# Reading a nanobody interface one edit at a time: an EthD domain target

Target, an EthD domain-containing protein from Agaricomycetes: MTIRVVALIKKKEGMTHEEFSDYWGKNHSKIFTSLKAVKQNLIKYNQFHVLPKLQDEFASLGMSLAPYDGAAEFWCEKKEDIFALFSDEEYRQNAVPDEQKFLDRAAVDILVGEDQLKFQKA

Starting binder, a 126-residue nanobody: EVQLVESGGGLVQPGGSLRLSCAASGRTDYIEAMAWFRQAPGQEREFVAGITRKGGRTLYADSVRGRFTNSRDNSKNTLYLQMNSLRAEDTAVYYCAASWTIFSLFTRDSGKGYYWGQGTLVTVSS

This is the structural model for those sequences.
């Protein structure tokens, strides 16, 4: 059973969304995906980047917006893979300081589940 | 880059109480969880109590539940362990530990994911 962990994240105070999205997507992703623990423990890693203009358009019609700027998504075979990744010394040394540059670490919320694909256009 | 210093250990009679303290310094902004471990002579290090930074959630080993209380003063970056109703089997060196991730509290017996203090000796003897 493949487990998907979704970390719903907020940008660091004082950043524009463009600054946050650019740093996370270009700079942090390189640091994170270069970690040995990522290669050993994750099946897939994805970043969901909020599109502020489109999200605001939805809000203009009365839709309630979730208060996040993005989501980091992790697929693994078992929960112990997530534990091993985030307790790894290379993650602590290289990723944790980098997260401080763009992420409000106190504001992270987590979803843990599994994917159930119901339709995919061919 | 996180330093932990324990204090408050000593000799106490069975049924007595002690309060351990752990002062954290350095990059304490990385700390997401803190814990106490202990190691008796000839035994492996074992988890005693943990506490999360966010929400202050506590957990305890079954052997100490109801007798020990883990608490944290975030303004002083200090972790406390109030140990009541002490027993001879509580005799051990007690270690303060800090982690950059709460996930270390799920793999408590591995010792991975923690910064460690030097330890403080607690002796429970009549």
């Amino acid at each position: 059973m493949t487990i998907r962990v979704v970390a719903l994240i907020k940008k660091k105070e004082g950043m524009t969304h463009e600054e946050f999205s650019d740093y996370w997507g270009k700079n942090h992703s390189k640091i994170f995906t270069s970690l040995k623990a990522v290669k050993q423990n994750l099946i897939k890693y994805n970043q969901f980047h909020v599109l502020p203009k489109l999200q605001d358009e939805f809000a203009s019609l009365g839709m309630s917006l979730a208060p996040y700027d993005g989501a980091a998504e992790f697929w693994c075979e078992k929960k112990e893979d997530i534990f091993a990744l985030f307790s790894d010394e290379e993650y602590r040394q290289n990723a944790v300081p980098d997260e401080q540059k763009f992420l409000d670490r106190a504001a992270v919320d987590i979803l843990v589940g599994e994917d159930q694909l119901k339709f995919q256009k061919a | 880059e996180v330093q932990l210093v324990e204090s408050g250990g000593g000799l106490v009679q069975p049924g007595g109480s002690l309060r351990l303290s752990c002062a954290a310094s350095g990059r304490t902004d990385y700390i997401e969880a803190m814990a106490w471990f202990r190691q008796a002579p000839g035994q492996e290090r074992e988890f005693v109590a943990g506490i999360t930074r966010k929400g202050g959630r506590t957990l305890y080993a079954d052997s100490v539940r109801g007798r020990f209380t883990n608490s944290r003063d975030n303004s002083k970056n200090t972790l406390y362990l109030q140990m009541n109703s002490l027993r001879a089997e509580d005799t051990a060196v007690y270690y303060c530990a800090a982690s950059w991730t709460i996930f270390s509290l799920f793999t408590r017996d591995s010792g991975k994911g923690y910064y460690w203090g030097q330890g403080t000796l607690v002796t429970v003897s009549s």

Residues are numbered sequentially along each chain as shown, not by an antibody scheme. No binding measurement stands behind any outcome here; outcomes and structures alike are computed predictions.

The site on the target has three neighboring parts. One helical stretch offers the greasy residues I82, F83 and F86, with S87 beside them. Next come the charged E89 and R92, near Y91, V96, P97 and Q100. The third part runs from R105 through A106, A107 and V108 to D109.

The starting binder meets all three. In its CDR3, W100 packs on the target's S87, Y91 and R92, its side chain hydrogen-bonds to the backbone of F86, and its own backbone hydrogen-bonds to R105. F103 packs on I82, F83 and F86, T101 on F86 and S87, and F106 and T107 on F83. Y115 packs on R92 and hydrogen-bonds to it. In CDR1, Y30 packs on V96, P97 and Q100, while E32 forms a salt bridge with R105. In CDR2, K54 forms a salt bridge with D109 and hydrogen-bonds to the backbone of V108.

Each round edits the current lead, which at first is the starting binder.

## Round 1: W100Y/S104G

Q: W100 has the contacts just described; S104, also in CDR3, only grazes the target's S87. How is the W100Y/S104G variant predicted to fare against the current lead?

A: It is predicted to fare worse, so the lead stays. The model gives no placement firm enough to read new contacts. Tyrosine is smaller than tryptophan and may fill the site less well, but the two edits can't be separated.

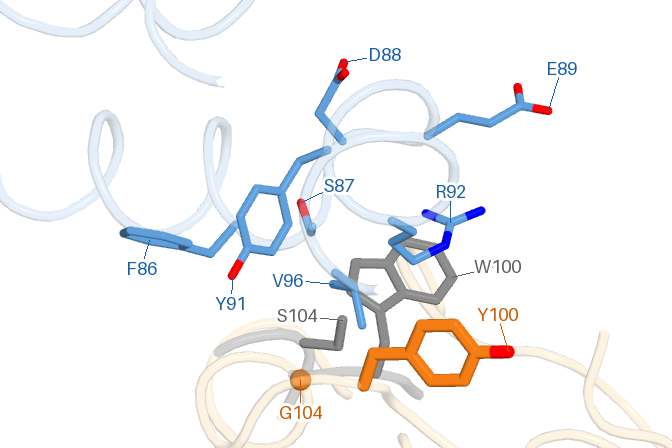
Close-up of W100Y/S104G near the target's F86, S87, Y91 and R92, with the old side chains gray, the new ones orange and the target's residues blue. Dashes in these pictures mark polar contacts in a single prediction; the discussion ignores those that don't recur across predictions.

## Round 2: E32M

Q: E32 in CDR1 holds a salt bridge with the target's R105. Is the E32M variant predicted to bind worse than the current lead?

A: No, better, and E32M is carried forward. M32 packs on R105 instead of pairing with its charge. Nearby, the backbones of D29 and Y30 gain hydrogen bonds to Q100 and R105, and R53 now packs on A106; T101 loses its packing on S87. Perhaps a greasy side chain suits this spot better than a charged one.

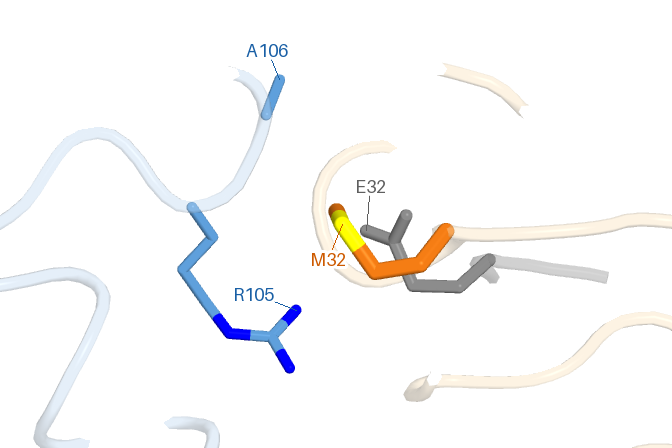
Close-up of E32M beside the target's R105 and A106.

## Round 3: R53Q/G113Y

Q: R53 in CDR2 packs on the target's A106, and G113 in CDR3 lightly touches S87. Classify the predicted effect of R53Q/G113Y on binding: increased, decreased or unchanged?

A: Decreased, by a large margin in the prediction; the lead stands. No reliable pose shows where Q53 or Y113 goes. One possible reason is bulk, since tyrosine puts a large ring where glycine had no side chain, but the loss of R53 could matter too.

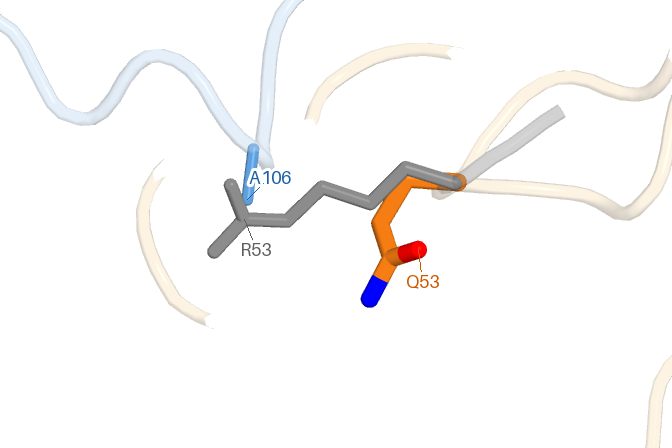
Close-up of R53Q beside the target's A106.

## Round 4: T107I/G113W

Q: T107 in CDR3 packs on the target's F83, and G113 again sits lightly against S87. What is predicted to happen to binding if we go with T107I/G113W?

A: It gets much weaker, by prediction, and the lead is kept. Again the modelled pose is too uncertain to yield contacts. Position 113 has now received a large aromatic in two steep predicted losses, which hints that bulk is unwelcome there, though each time a second edit came along.

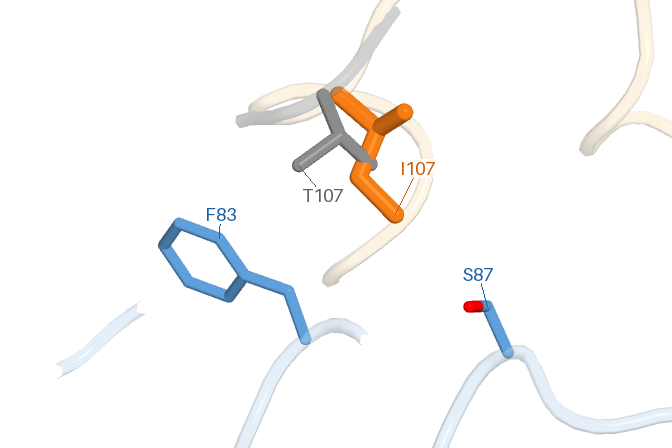
Close-up of T107I near the target's F83 and S87.

## Round 5: D109R/K112P

Q: Both positions are in CDR3. The binder's D109 has no steady contact with the target, and K112 just brushes S87. Does D109R/K112P bring about stronger predicted binding than that of the current lead?

A: Yes, stronger binding is predicted, and both edits join the lead. P112 packs on S87, while R109 still has no steady contact; F106 loses its packing on F83. The new contact makes P112 the likelier contributor, but the pair was never split.

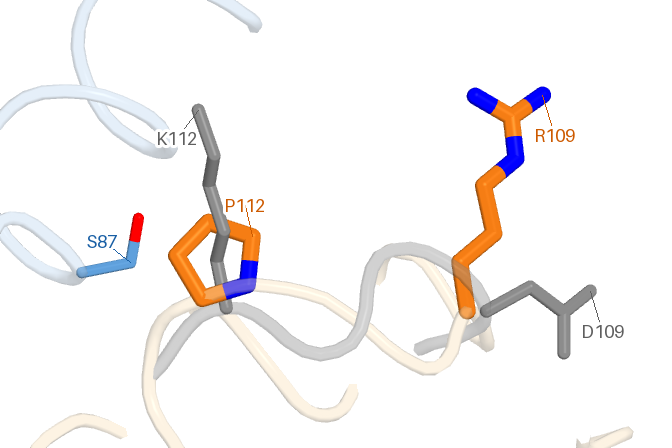
Close-up of D109R/K112P near the target's S87.

## Round 6: D29H/W100F

Q: D29 in CDR1 makes a backbone hydrogen bond to the target's Q100. W100 keeps its earlier contacts and now packs on V96 too. Does the D29H/W100F change make this a weaker binder, by prediction?

A: Yes, a much weaker one, so the lead is unchanged. H29 only skims Q100. F100 still packs on R92 and V96 and keeps its backbone hydrogen bond to R105, but it loses the packing on S87 and Y91 and the side-chain hydrogen bond to F86's backbone. Phenylalanine's side chain can't hydrogen-bond, which probably costs something here; how much is due to D29H is unknown.

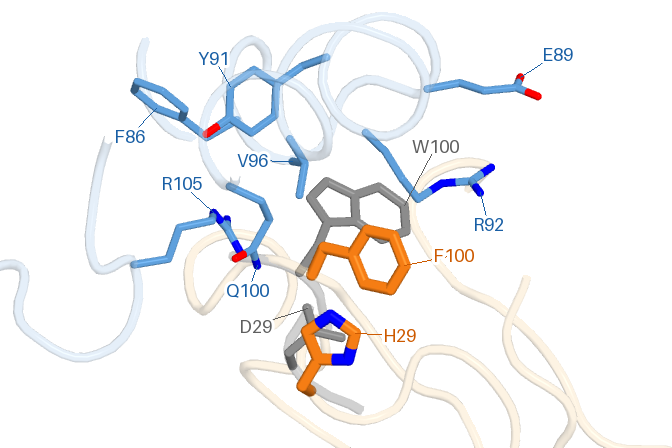
Close-up of D29H/W100F near the target's F86, Y91, R92, Q100 and R105.

## Round 7: D29A/Y30F

Q: D29 has its backbone hydrogen bond to the target's Q100. Y30 packs on V96, P97 and Q100, and its backbone hydrogen-bonds to R105. How is D29A/Y30F predicted to compare with the current lead?

A: It compares poorly: binding is predicted to be worse, and the lead holds. Yet A29 and F30 keep every one of those contacts, and F106 regains packing on F83. The edits remove an acid and a hydroxyl, but the contacts don't show why that should hurt.

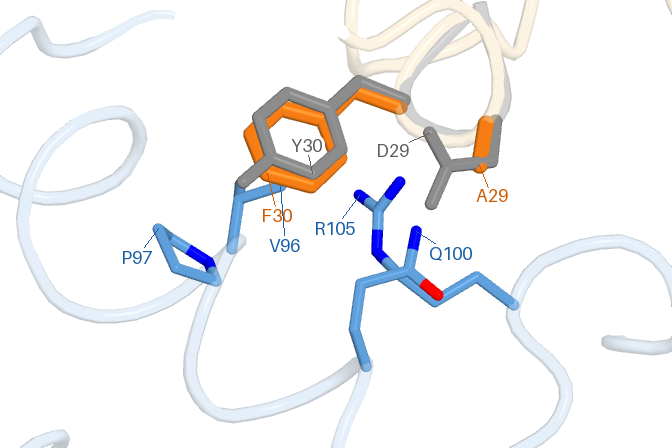
Close-up of D29A/Y30F near the target's V96, P97, Q100 and R105.

## Round 8: F103Y/S104N

Q: F103 packs on the target's I82, F83 and F86, while S104 barely meets S87. Is the F103Y/S104N variant predicted to be worse than the current lead?

A: No, the two are predicted to be comparable, and the lead is retained. Y103 keeps all three contacts and adds packing on V5 and I110; N104 lightly touches F83 and S87. Tyrosine keeps the aromatic ring, which may be why the swap is tolerated.

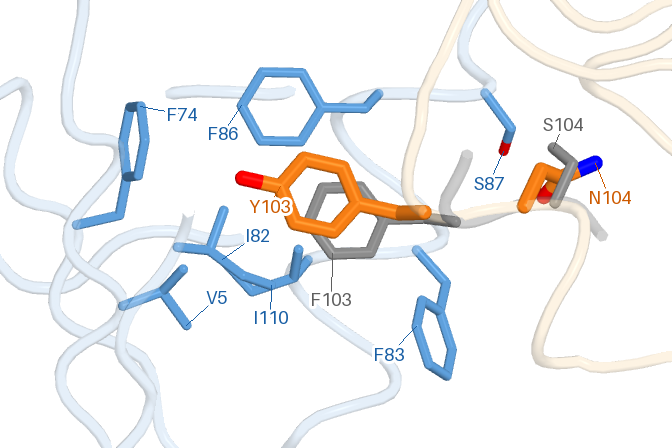
Close-up of F103Y/S104N near the target's V5, I82, F83, F86 and I110.

## Round 9: K54R/P112N

Q: K54 in CDR2 forms a salt bridge with the target's D109, packs on A107 and hydrogen-bonds to A107's backbone. P112 packs on S87. Classify the predicted effect of K54R/P112N: increased, decreased or unchanged?

A: Decreased, according to the prediction; neither edit is kept. R54 preserves the salt bridge and the packing and even adds a hydrogen bond to V108's backbone, and N112 still packs on S87. The contacts therefore leave the loss unexplained.

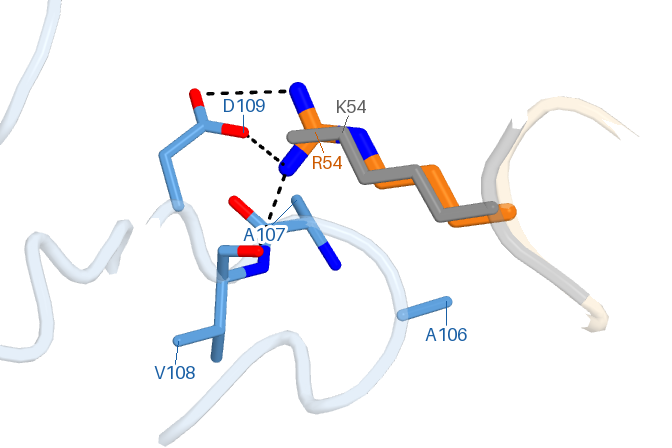
Close-up of K54R near the target's A107, V108 and D109.

## Round 10: D29N/Y115L

Q: D29 offers its backbone hydrogen bond to the target's Q100, and Y115, late in CDR3, packs on R92. What is predicted to happen to binding with D29N/Y115L?

A: It drops sharply in the prediction, and the lead remains. N29 hardly meets Q100, L115 has no steady contact, and P112 loses its packing on S87. Leucine has neither a ring nor a polar group to offer R92, a plausible part of the loss.

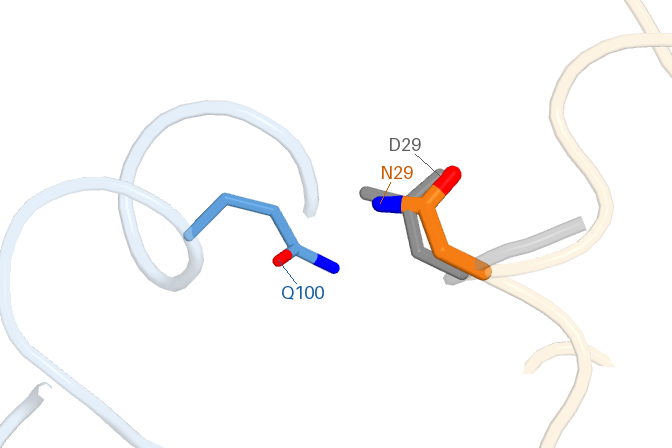
Close-up of D29N beside the target's Q100.

## Round 11: R27S/P112A

Q: R27 in CDR1 grazes the target's Q100, and P112 packs on S87. Does R27S/P112A bring about stronger predicted binding than that of the current lead?

A: No, predicted binding weakens greatly, and the lead stays put. S27 has no steady contact, A112 only skims S87, and K54 stops packing on A107. F106 packing on F83 and a Y115 hydrogen bond to R92 don't make up for it. Alanine is smaller than proline and may cover S87 less well.

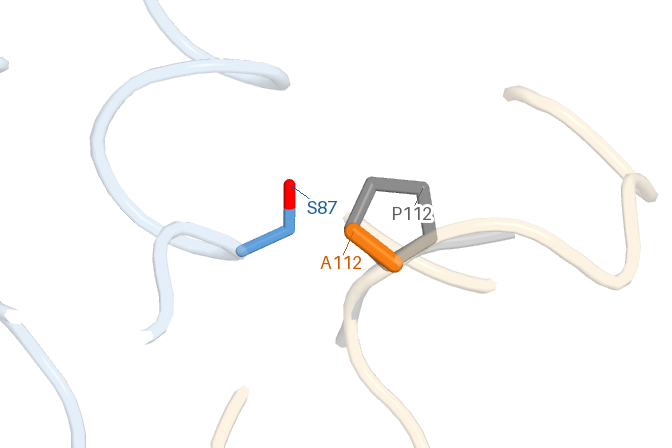
Close-up of P112A beside the target's S87.

## Round 12: Y115D

Q: This edit comes alone. Y115 packs on the target's R92. Does Y115D make the design a weaker binder, by prediction?

A: Yes, weaker, so Y115 stays. D115 does form a salt bridge with R92, D29 hydrogen-bonds to Q100, and I102 and F103 pick up packing on V108 and V5. But W100 loses its hydrogen bond to F86's backbone, and F103 and T107 lose their packing on F83. The new charge pair probably doesn't repay those losses.

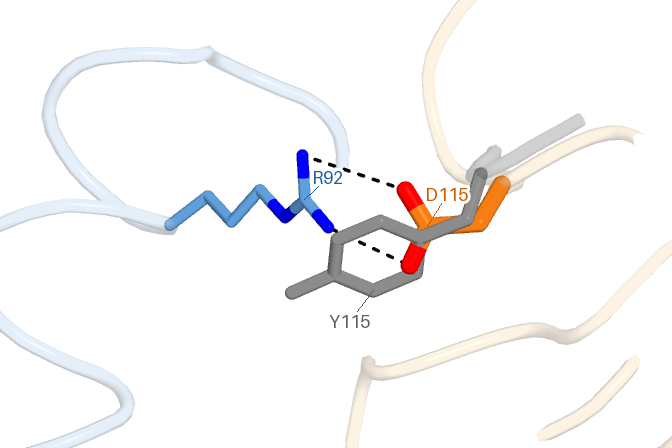
Close-up of Y115D beside the target's R92.

## Round 13: R27K/Y115R

Q: R27 lightly touches the target's Q100, and Y115 packs on R92. How is R27K/Y115R predicted to fare against the current lead?

A: Better, the model predicts, and both edits are carried forward. R115 forms a salt bridge with E89, although it sits near the like-charged R92. K27 only grazes R92, D29 gains a hydrogen bond to Q100, and Y30 packs on R92. The pairing with E89 may outweigh the repulsion, but R27K's share is unknown.

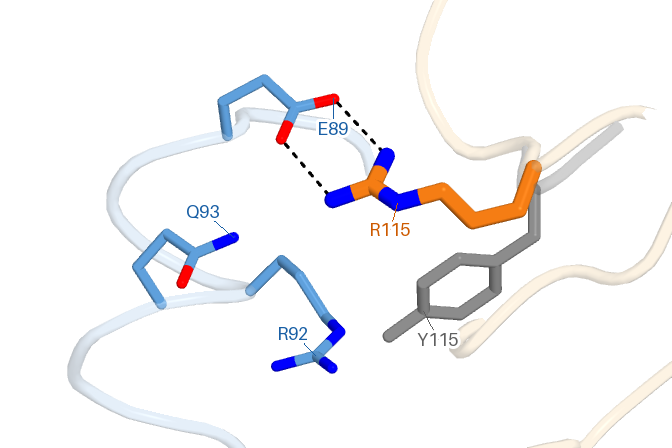
Close-up of Y115R near the target's E89, R92 and Q93.

## Round 14: D29N

Q: D29 now hydrogen-bonds to the target's Q100. Is the D29N variant, tested alone, predicted to be worse than the current lead?

A: No, about equal, and D29 is kept. N29 also hydrogen-bonds to Q100. Asparagine is similar in size and still polar, so the negative charge seems to matter little here.

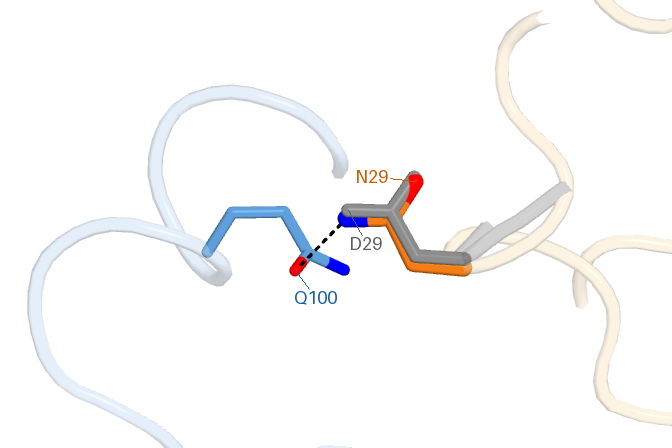
Close-up of D29N beside the target's Q100.

## Round 15: M32S/F103L

Q: M32 packs on the target's R105 and A106, and F103 on I82, F83 and F86. Classify the predicted effect of M32S/F103L: increased, decreased or unchanged?

A: Decreased, and heavily, in the prediction; the lead survives. L103 keeps its three contacts, but S32 barely reaches R105. D29's hydrogen bond to Q100, Y30's backbone hydrogen bond to R105 and R53's packing on A106 all vanish. Serine is small and polar, a likely poor stand-in for methionine, though F103L may share the blame.

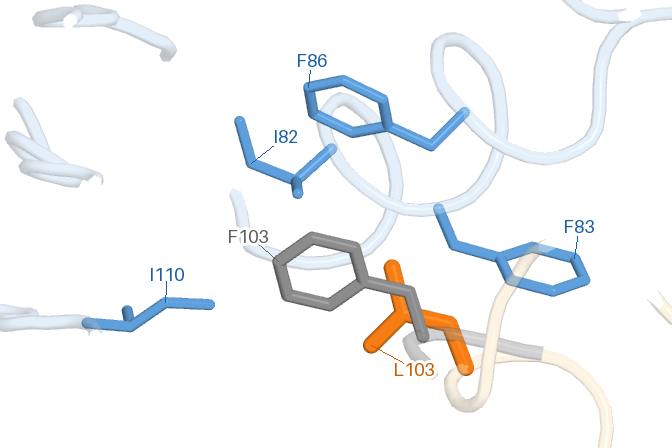
Close-up of F103L near the target's I82, F83, F86 and I110.

## Round 16: K27R/M32E

Q: K27 lightly touches the target's R92, and M32 packs on R105 and A106. What is predicted to happen to binding if both return to their starting residues, with K27R/M32E?

A: It gets weaker, by prediction, and the lead keeps K27 and M32. E32 recovers the salt bridge with R105, S104 hydrogen-bonds to S87, and F106 packs on F83. However, the same D29, Y30 and R53 contacts disappear as in the previous round. This fits the idea that a greasy residue at 32 is worth more than the charge pair.

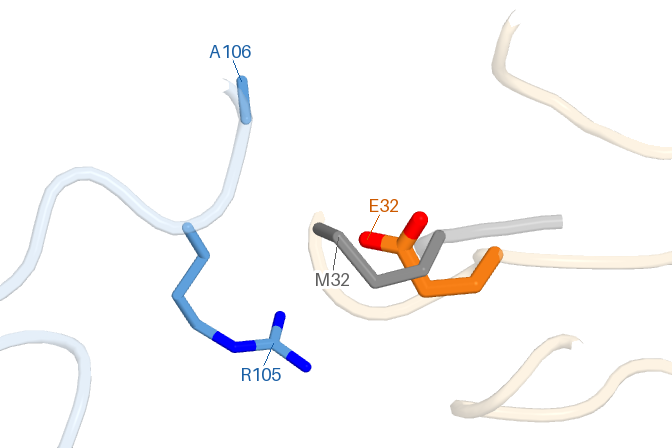
Close-up of M32E beside the target's R105 and A106.

## The design that remains

The last lead is the best overall. It carries R27K, E32M, D109R, K112P and Y115R, and is predicted to bind far better than the starting binder.

Final binder: EVQLVESGGGLVQPGGSLRLSCAASGKTDYIMAMAWFRQAPGQEREFVAGITRKGGRTLYADSVRGRFTNSRDNSKNTLYLQMNSLRAEDTAVYYCAASWTIFSLFTRRSGPGYRWGQGTLVTVSS

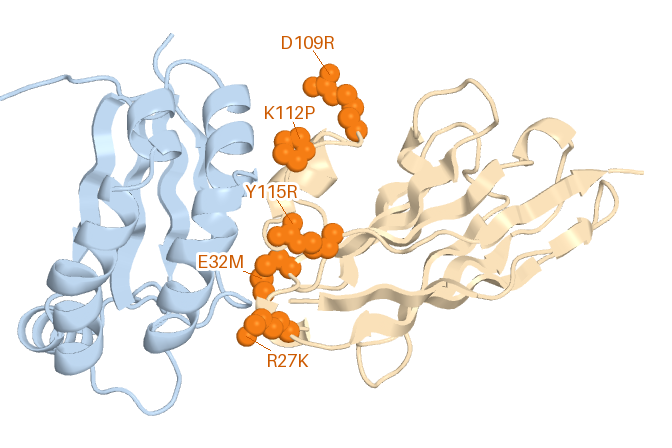
The whole final complex, with the target pale blue, the binder pale orange and the side chains that differ from the start shown as orange spheres.

## What this target wants from a binder

The predictions favor a greasy, flexible side chain at 32, against the target's R105 and A106. Methionine gains when tested alone, and both later replacements, serine and glutamate, come with losses. A salt bridge to R105 is no substitute.

At 100, they favor keeping tryptophan, which combines broad packing with a hydrogen bond to F86's backbone. Tyrosine and phenylalanine both come with losses, though never alone. At 103, an aromatic ring suits the I82, F83 and F86 patch: tyrosine is tolerated, while leucine appears only in a steep joint loss.

At 115, the favored side chain is a long, positive one that can pair with E89. Aspartate loses on its own despite pairing with R92, so a salt bridge is not enough by itself; what surrounds it counts.

At 112, proline against S87 is the best choice seen, with asparagine and alanine both in losing pairs. At 113, glycine looks worth keeping and large aromatics worth avoiding. Lysine at 54, facing A107 and D109, and tyrosine at 30, facing V96 and P97, are also safest left alone, though their edits were never isolated. Position 29 is more forgiving, since asparagine does as well as aspartate there in the later lead.